Side-chain changes in a nanobody designed against an actinomycete N-acetyltransferase

The target was an N-acetyltransferase from Actinomycetes, possibly one domain of a larger protein. The site spanned the exposed edge of a β-sheet, its adjoining loops and the basic C-terminal tail.

Target sequence: MAVEVSDVPEAKRYEARVDGASGVAGLAQYIRTAELVAFVHTEVSPDYEGRGVGSALVRTALDEARAAGLGVLPTCPFFAGWIARHPEYRDLVYRSRSKVSD

Starting nanobody (VHH): QVQLQESGGGLVQAGGSLTLSCAVSGLISSIEIIGWFRQAPGKEREFVAAIVTSDGSTYYTDSVKGRFTISRDNAKNTVFLQMNSLKPEDTAVYYCAALTLTLSPETGGRRADIYWGQGTQVTVSS

A model of the two together, with the target as the first chain:
Amino acid sequence: MAVEVSDVPEAKRYEARVDGASGVAGLAQYIRTAELVAFVHTEVSPDYEGRGVGSALVRTALDEARAAGLGVLPTCPFFAGWIARHPEYRDLVYRSRSKVSD
Amino acid sequence: QVQLQESGGGLVQAGGSLTLSCAVSGLISSIEIIGWFRQAPGKEREFVAAIVTSDGSTYYTDSVKGRFTISRDNAKNTVFLQMNSLKPEDTAVYYCAALTLTLSPETGGRRADIYWGQGTQVTVSS
């Protein structure tokens, strides 16, 4: 079973497709600037759970961010959790902070 | 270095409208992306809408497209979320968030941070 992931800039997301399927098996929505990419939402179709779709989305998106020289802000929990388990990608990542000002 | 204060939340009936505001202060020139996330009870915080400050492009999660509009008043350093056709599933604490990029004096490189407001409760009754 092969999972193909592609960047779809007009939809502002990466899309994953699985052999023989006509539809999108998963997606990772992003916001991209000249300096960084924020991954804000990730979905994997229930029909394709357990087939490595989520991992393929994250790996491809992070590899492309590195190749483009972009820093990564993993605001969605799926990206954040995946990166925590794959320390070779931590060098791309900026830290998030909570701030409240009076 | 960025402070965010939300307002405008409240109780509204299904089908109604609310406008959320986020007052922004501090190092505003560092903000690359500003927008809204929300968190319903028992769920993870989810993206709602954002603006890229350099070109004004807007982003929306699918469940709010056509119903919510994000906008910005640069003169007042305020970001708005106009929420129309509200549904009970829109009930959540709404957080303003700013994603910043600055020069790091420790490394000489770029540093990105995310700043959050305290949140404002939106409750949509059926």
């Amino acid at each position: 079973m092969a999972v193909e992931v592609s960047d779809v800039p007009e939809a502002k997301r990466y899309e994953a497709r699985v052999d023989g399927a006509s539809g999108v098996a998963g997606l990772a929505q992003y916001i991209r600037t000249a300096e960084l990419v924020a991954f804000v939402h990730t979905e994997v179709s229930p029909d394709y759970e357990g087939r490595g779709v989520g991992s393929a989305l994250v790996r491809t998106a992070l590899d492309e961010a590195r190749a483009a020289g972009l820093g990564v802000l993993p605001t969605c929990p799926f990206f954040a959790g995946w990166i925590a388990r794959h320390p070779e990608y931590r060098d791309l990542v900026y830290r998030s902070r909570s701030k409240v000002s009076d | 270095q960025v402070q965010l204060q939300e307002s405008g939340g409240g109780l509204v009936q299904a089908g109604g409208s609310l406008t959320l505001s986020c007052a922004v202060s501090g190092l505003i020139s560092s903000i690359e992306i500003i927008g809204w996330f929300r968190q319903a009870p028992g769920k993870e915080r989810e993206f709602v809408a954002a603006i890229v400050t350099s070109d004004g492009s807007t982003y929306y999660t699918d469940s709010v497209k056509g119903r919510f509009t994000i906008s910005r008043d640069n003169a007042k350093n305020t970001v708005f979320l106009q929420m129309n056709s509200l549904k009970p599933e829109d009930t959540a604490v709404y957080y303003c968030a700013a994603l910043t990029l600055t020069l790091s004096p420790e490394t000489g490189g770029r540093r990105a941070d995310i700043y959050w407001g305290q949140g404002t409760q939106v409750t949509v009754s059926s």

All structures and effects on binding described here came from computation, and none was measured. Residues are numbered sequentially along each chain, not by an antibody scheme. Target residues are labelled as such; all others are the nanobody's.

In the starting model, CDR1, CDR2 and nearby framework residues lay against target K12 and the stretch from Q29 to T33. CDR3 reached target E35, L73 and the tail. Each trial was compared with the parent sequence, the best design up to that point.

Trial 1 combined A50R and T58E in CDR2, and predicted binding was far weaker. A50 had grazed target I31, and the T58 backbone had hydrogen-bonded to target K12. The variant could not be docked with confidence, so the cause remained uncertain, although arginine may have been too bulky for position 50.

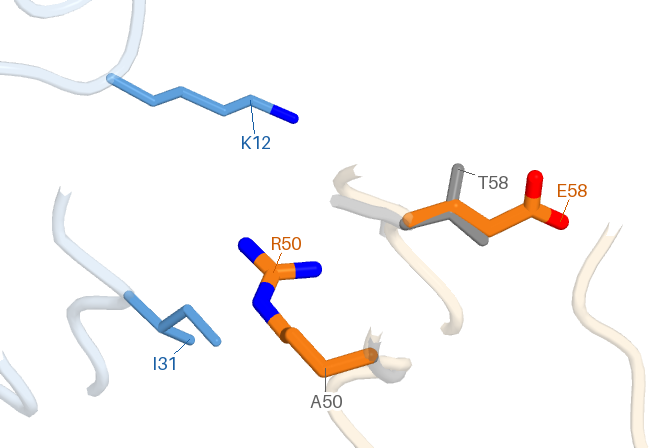
A50R and T58E laid onto the parent's pose near target K12 and I31, with old side chains gray, new ones orange and target residues blue. Dashes in these pictures mark polar contacts in a single prediction; some don't hold up in repeat predictions, and the text doesn't count them.

In trial 2, E32N with Y59V left predicted binding about the same, and the parent was kept. Position 32 in CDR1 only brushed target T33 in either form. In CDR2, valine retained the tyrosine's packing on target K12 and I31 but not Y30, suggesting that the ring was dispensable.

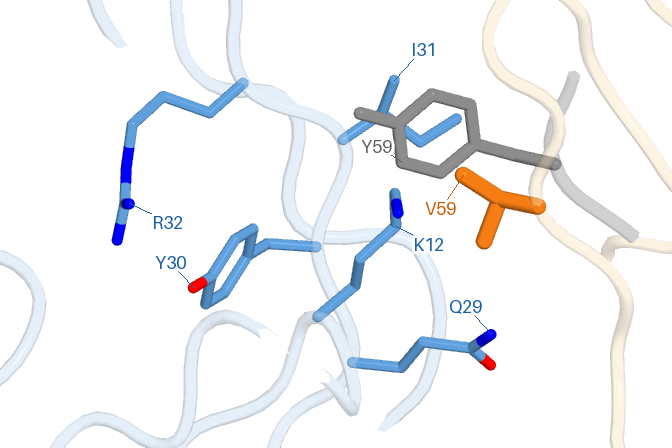
Y59V beside target K12, Y30 and I31.

Trial 3, with A50V, T58I and R110F, gave a poorer predicted binder. No reliable binding mode emerged to explain it. Phenylalanine could not have kept the salt bridge from R110 to target E35, but either CDR2 change may also have contributed.

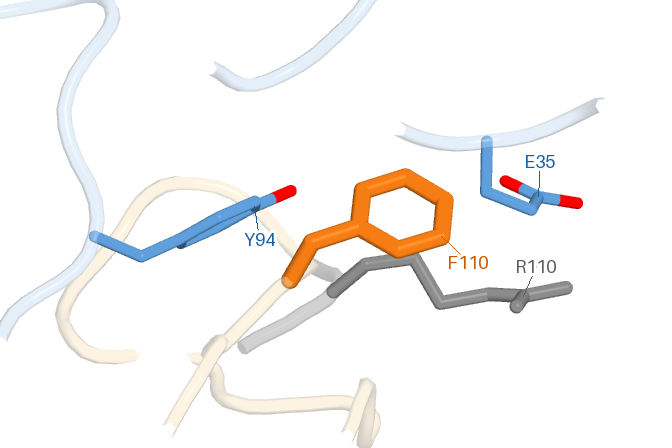
R110F laid onto the parent's pose near target E35 and Y94.

The single CDR3 change R111V, in trial 4, was computed to be favorable and entered the parent sequence. R111 had sat close to the like charge of target R97. Valine packed on target S96 and R97, and D113 gained hydrogen bonds to target S96 and the S98 backbone. Removing the repulsion probably let the loop settle against the basic tail.

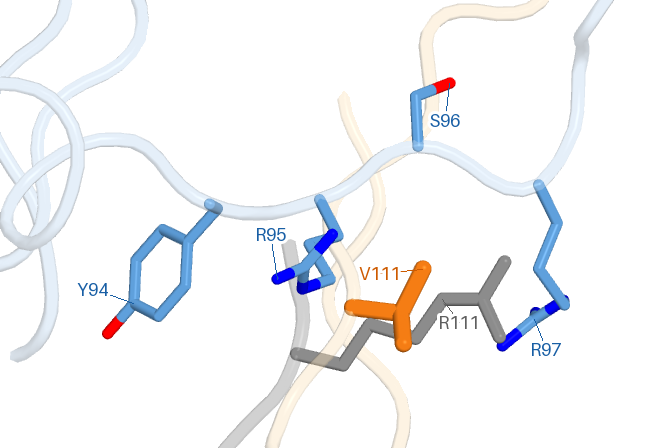
R111V beside target R95, S96 and R97.

Trial 5 introduced G109R and A112M, which strengthened predicted binding and were both carried forward. R109 packed on target Y94, whereas glycine had made no stable contact. Methionine kept alanine's contact with target L73 and extended to target L36 and G71, while its backbone hydrogen bond moved from target R95 to Y94. R110 also gained hydrogen bonds to the backbone of target E35 and G69. Better filling of a hydrophobic patch plausibly helped, though the two changes were not separated.

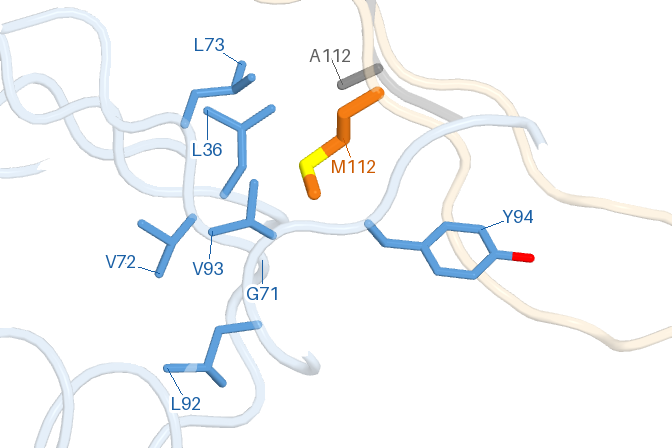
A112M among target L36, G71, L73 and Y94.

M112L, in trial 6, was computed to be about neutral, so methionine stayed. Leucine exchanged target L36 for V72 while keeping target G71, L73 and the backbone bond to Y94. The patch appeared to accept either large aliphatic side chain.

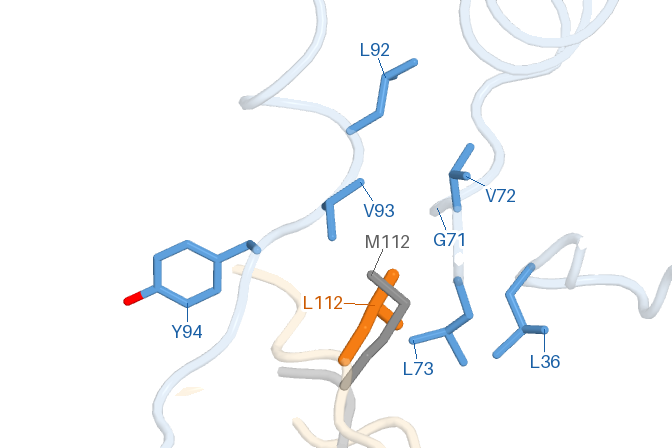
M112L among target L36, G71, V72 and L73.

Trial 7 combined L99M, R110K and V111I, giving a better predicted binder that became the parent sequence. M99 extended leucine's packing on target L73 to A38 and T75. K110 gave up arginine's contact with target L70, but kept the backbone bonds and formed a salt bridge with target E35. I111 lay on target Y94 and S96, where valine had lain on R95 and S96. These conservative changes seemed to refine the fit, but none could be credited individually.

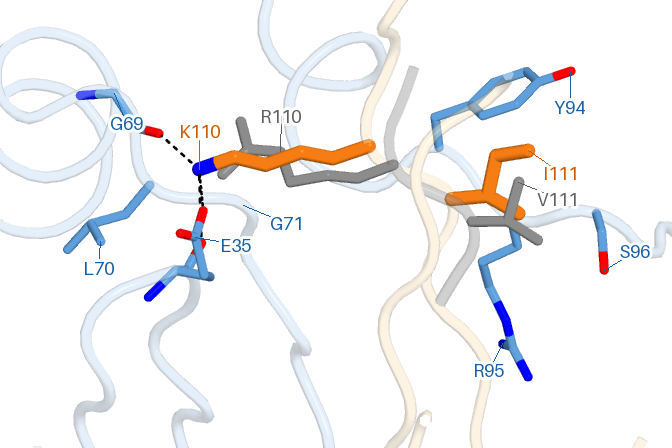
R110K and V111I near target E35, G69, Y94 and S96.

In trial 8, E32P, Y59S and K110P were together expected to hurt binding. P32 lacked the hydrogen bond that E32 now made to target T33, and S59 scarcely reached target K12 and I31. Proline, with neither a charge nor a hydrogen-bond donor, lost all of lysine's contacts at position 110. Any of these losses could have mattered.

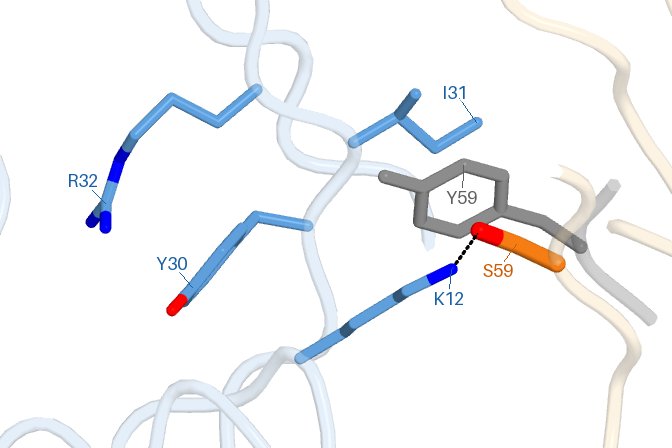
Y59S beside target K12, Y30 and I31.

E32L, Y59W and L101Y made trial 9 a far poorer predicted binder. W59 added target R32 to the tyrosine's contacts, and Y101 touched target E35 and L36 as leucine had. L32 lost the hydrogen bond to target T33 and packed on E35, while K110 lost both its salt bridge and its hydrogen bond to that residue. The added bulk may have displaced the lysine from its acidic partner.

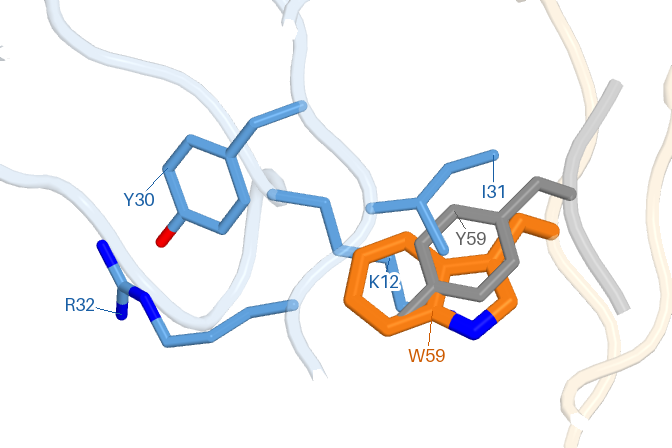
Y59W beside target K12, Y30, I31 and R32.

Trial 10 paired Y59L with R109D, with no clear effect on predicted binding, and neither was kept. Leucine still packed on target K12 and I31, though not Y30. D109 lost arginine's contact with target Y94, which suggested that this contact contributed little.

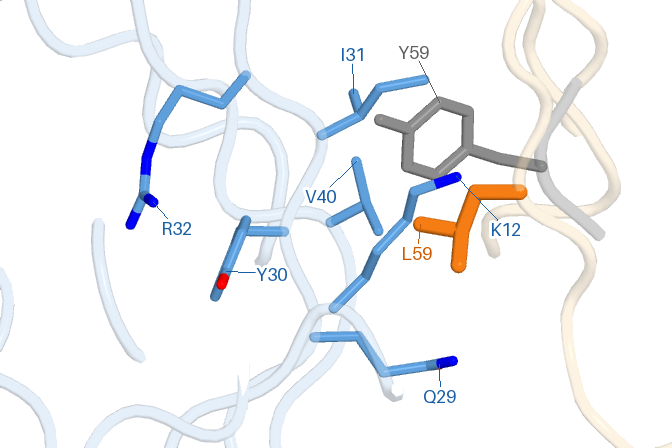
Y59L beside target K12, Y30 and I31.

M99F with M112A, in trial 11, was computed to be unfavorable. F99 touched the same target residues as methionine. A112 no longer reached target L36, G71 or V93, and its backbone bond returned to target R95. K110 also lost its bond to the target E35 backbone. The underfilled hydrophobic patch was the likelier cause, though a cost from phenylalanine was not excluded.

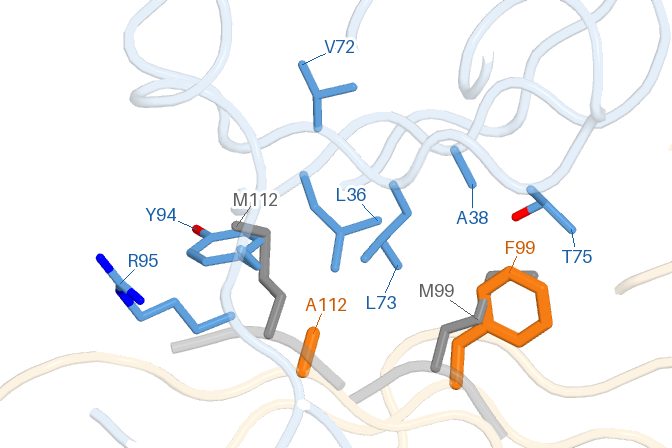
M112A and M99F near target L36, A38, L73 and T75.

Predicted binding was also weaker in trial 12, which combined I111E and M112A. Glutamate traded isoleucine's packing on target Y94 and S96 for contact with R95 and a salt bridge to R97. A112 lost the same contacts as in trial 11, and the new charge pair apparently did not compensate.

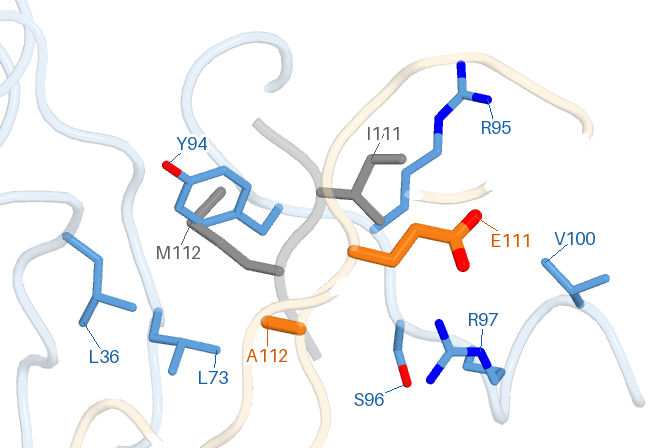
M112A and I111E near target L36, L73, R95 and R97.

In trial 13, E32K alone made little difference to predicted binding and was not adopted. Lysine lost the hydrogen bond to target T33 and formed a salt bridge with target E35, while K110 lost its own. The acid seemed simply to have switched partners.

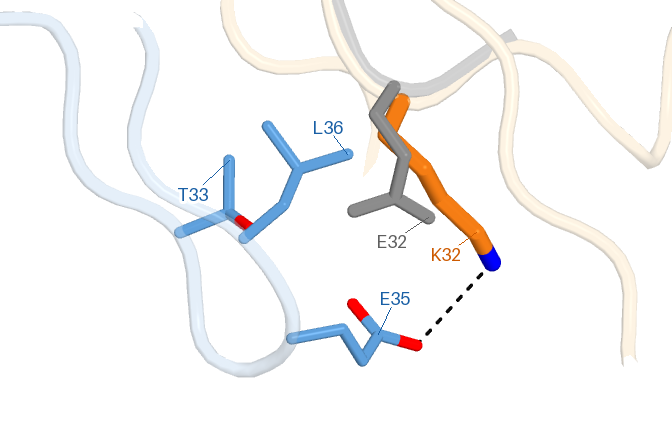
E32K beside target T33, E35 and L36.

Trial 14 introduced Y59N, I111G and D113Y, which were expected to hurt binding. N59 retained only target I31, and G111 made no lasting contact. Y113 packed on target R95 but lacked aspartate's salt bridge to it and hydrogen bond to target S96. The cost could not be divided among the three.

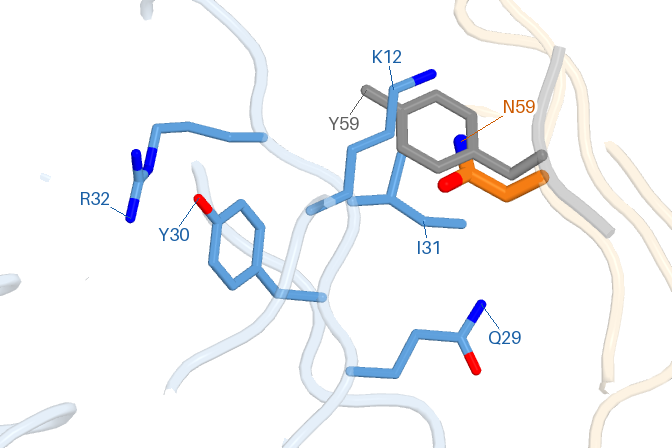
Y59N beside target K12, Y30 and I31.

D113I alone, in trial 15, weakened predicted binding. Isoleucine packed on target K99 in place of the polar bonds to target R95 and S96, and I111 slipped off S96. A carboxylate appeared to suit this basic segment better than a hydrophobic group.

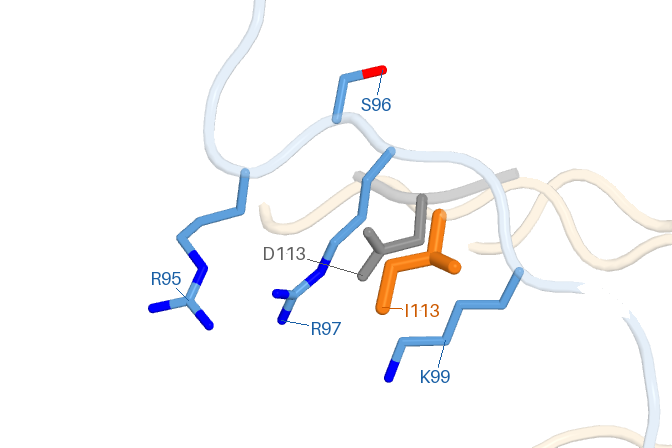
D113I near target R95, S96 and K99.

Trial 16 made the single change D113Y, yielding a poorer predicted binder. Tyrosine packed on target R95 and R97 and hydrogen-bonded to R97, but aspartate's bonds were gone, and residues 109, 111 and 112 each lost packing. D113 therefore seemed to help position the surrounding loop.

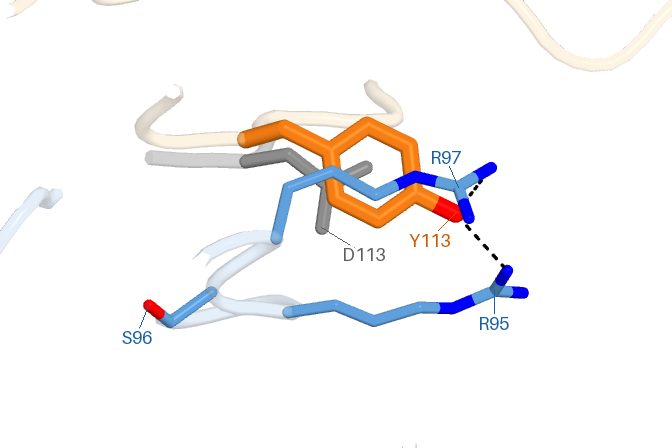
D113Y beside target R95, S96 and R97.

With E32L and I114A, trial 17 was computed to be strongly unfavorable. I114 had only grazed target T75 and R95, but with alanine there, M112 no longer packed on target L73, so isoleucine may have braced the loop. As in trial 9, L32 lost the bond to target T33 and lay against E35, and K110 lost both links to that acid. The recurrence implicated E32L without isolating it.

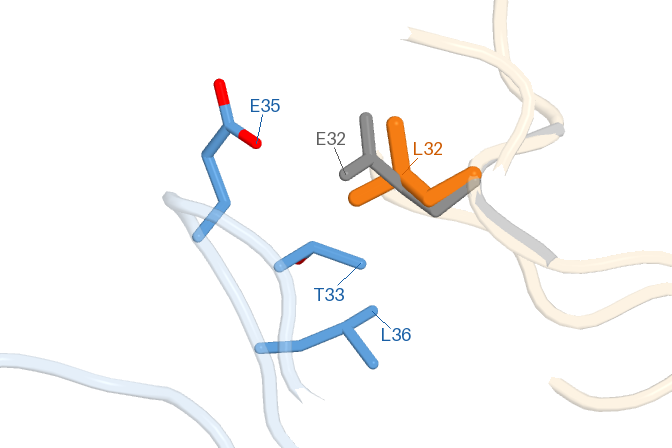
E32L beside target T33, E35 and L36.

Trial 18 combined I33S, V52N and D113Y, and predicted binding was much weaker. Serine gave up most of isoleucine's packing on target I31 and T33. N52 exchanged valine's packing on target T33 for a hydrogen bond to the R32 backbone. Y113 again lacked aspartate's bonds, and M112 lost its backbone bond to target Y94. The loss exceeded that from D113Y alone, suggesting that hydrophobic packing at 33, 52 or both mattered.

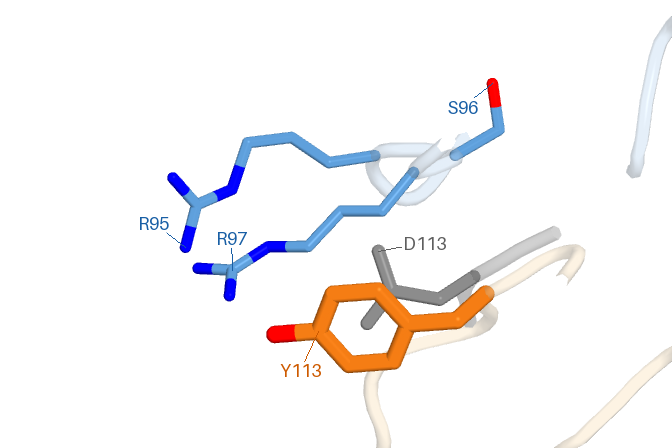
D113Y near target R95, S96 and R97.

In trial 19, Y59R with R109G was expected to hurt binding. R59 placed a positive charge beside target K12 and lost target Y30, while G109 left target Y94. The backbone bonds from Y60 to target Q29 and from M112 to target Y94 also disappeared. Since losing the contact at 109 had been tolerated in trial 10, repulsion was a plausible cause, though glycine may also have loosened the loop.

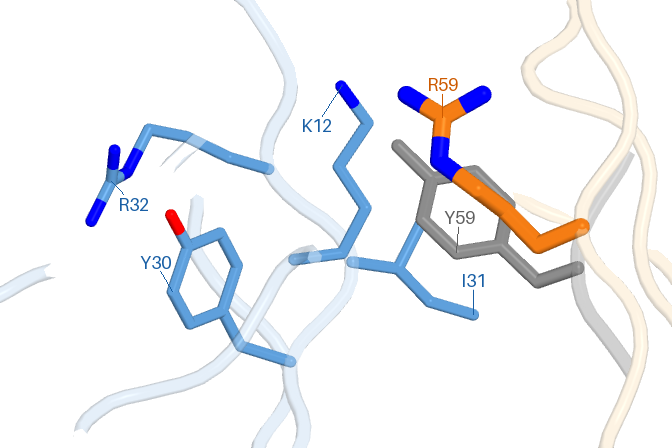
Y59R beside target K12, Y30 and I31.

The best design was that of trial 7, carrying L99M, G109R, R110K, R111I and A112M, all in CDR3. It was a far better predicted binder than the start, with a confidently modelled interface.

Final sequence: QVQLQESGGGLVQAGGSLTLSCAVSGLISSIEIIGWFRQAPGKEREFVAAIVTSDGSTYYTDSVKGRFTISRDNAKNTVFLQMNSLKPEDTAVYYCAAMTLTLSPETGRKIMDIYWGQGTQVTVSS

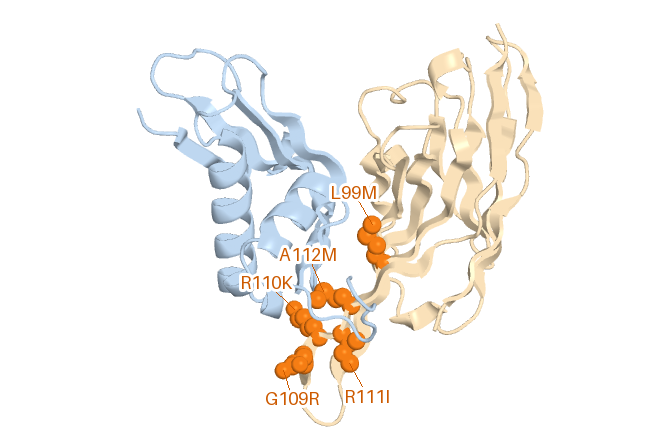
The final complex, with the target pale blue, the nanobody pale orange and the side chains that differ from the start as orange spheres.

For this target, the predictions favored an interface carried by CDR3 positions 110 to 113. The clearest preferences were valine or isoleucine over arginine at 111, beside the basic tail, and aspartate at 113 to engage target R95 and S96. Less directly, they favored methionine or leucine at 112 against target G71 and L73, and a basic residue at 110 toward target E35. Hydrophobic side chains at 33, 52, 59 and 99 supplied further packing, with valine or leucine apparently sufficient at 59. The predictions argued against a positive charge at 111 and against isoleucine or tyrosine at 113. On the evidence of combined changes only, they also disfavored leucine at 32, arginine at 59, alanine at 112 or 114, and altering A50 and T58 together.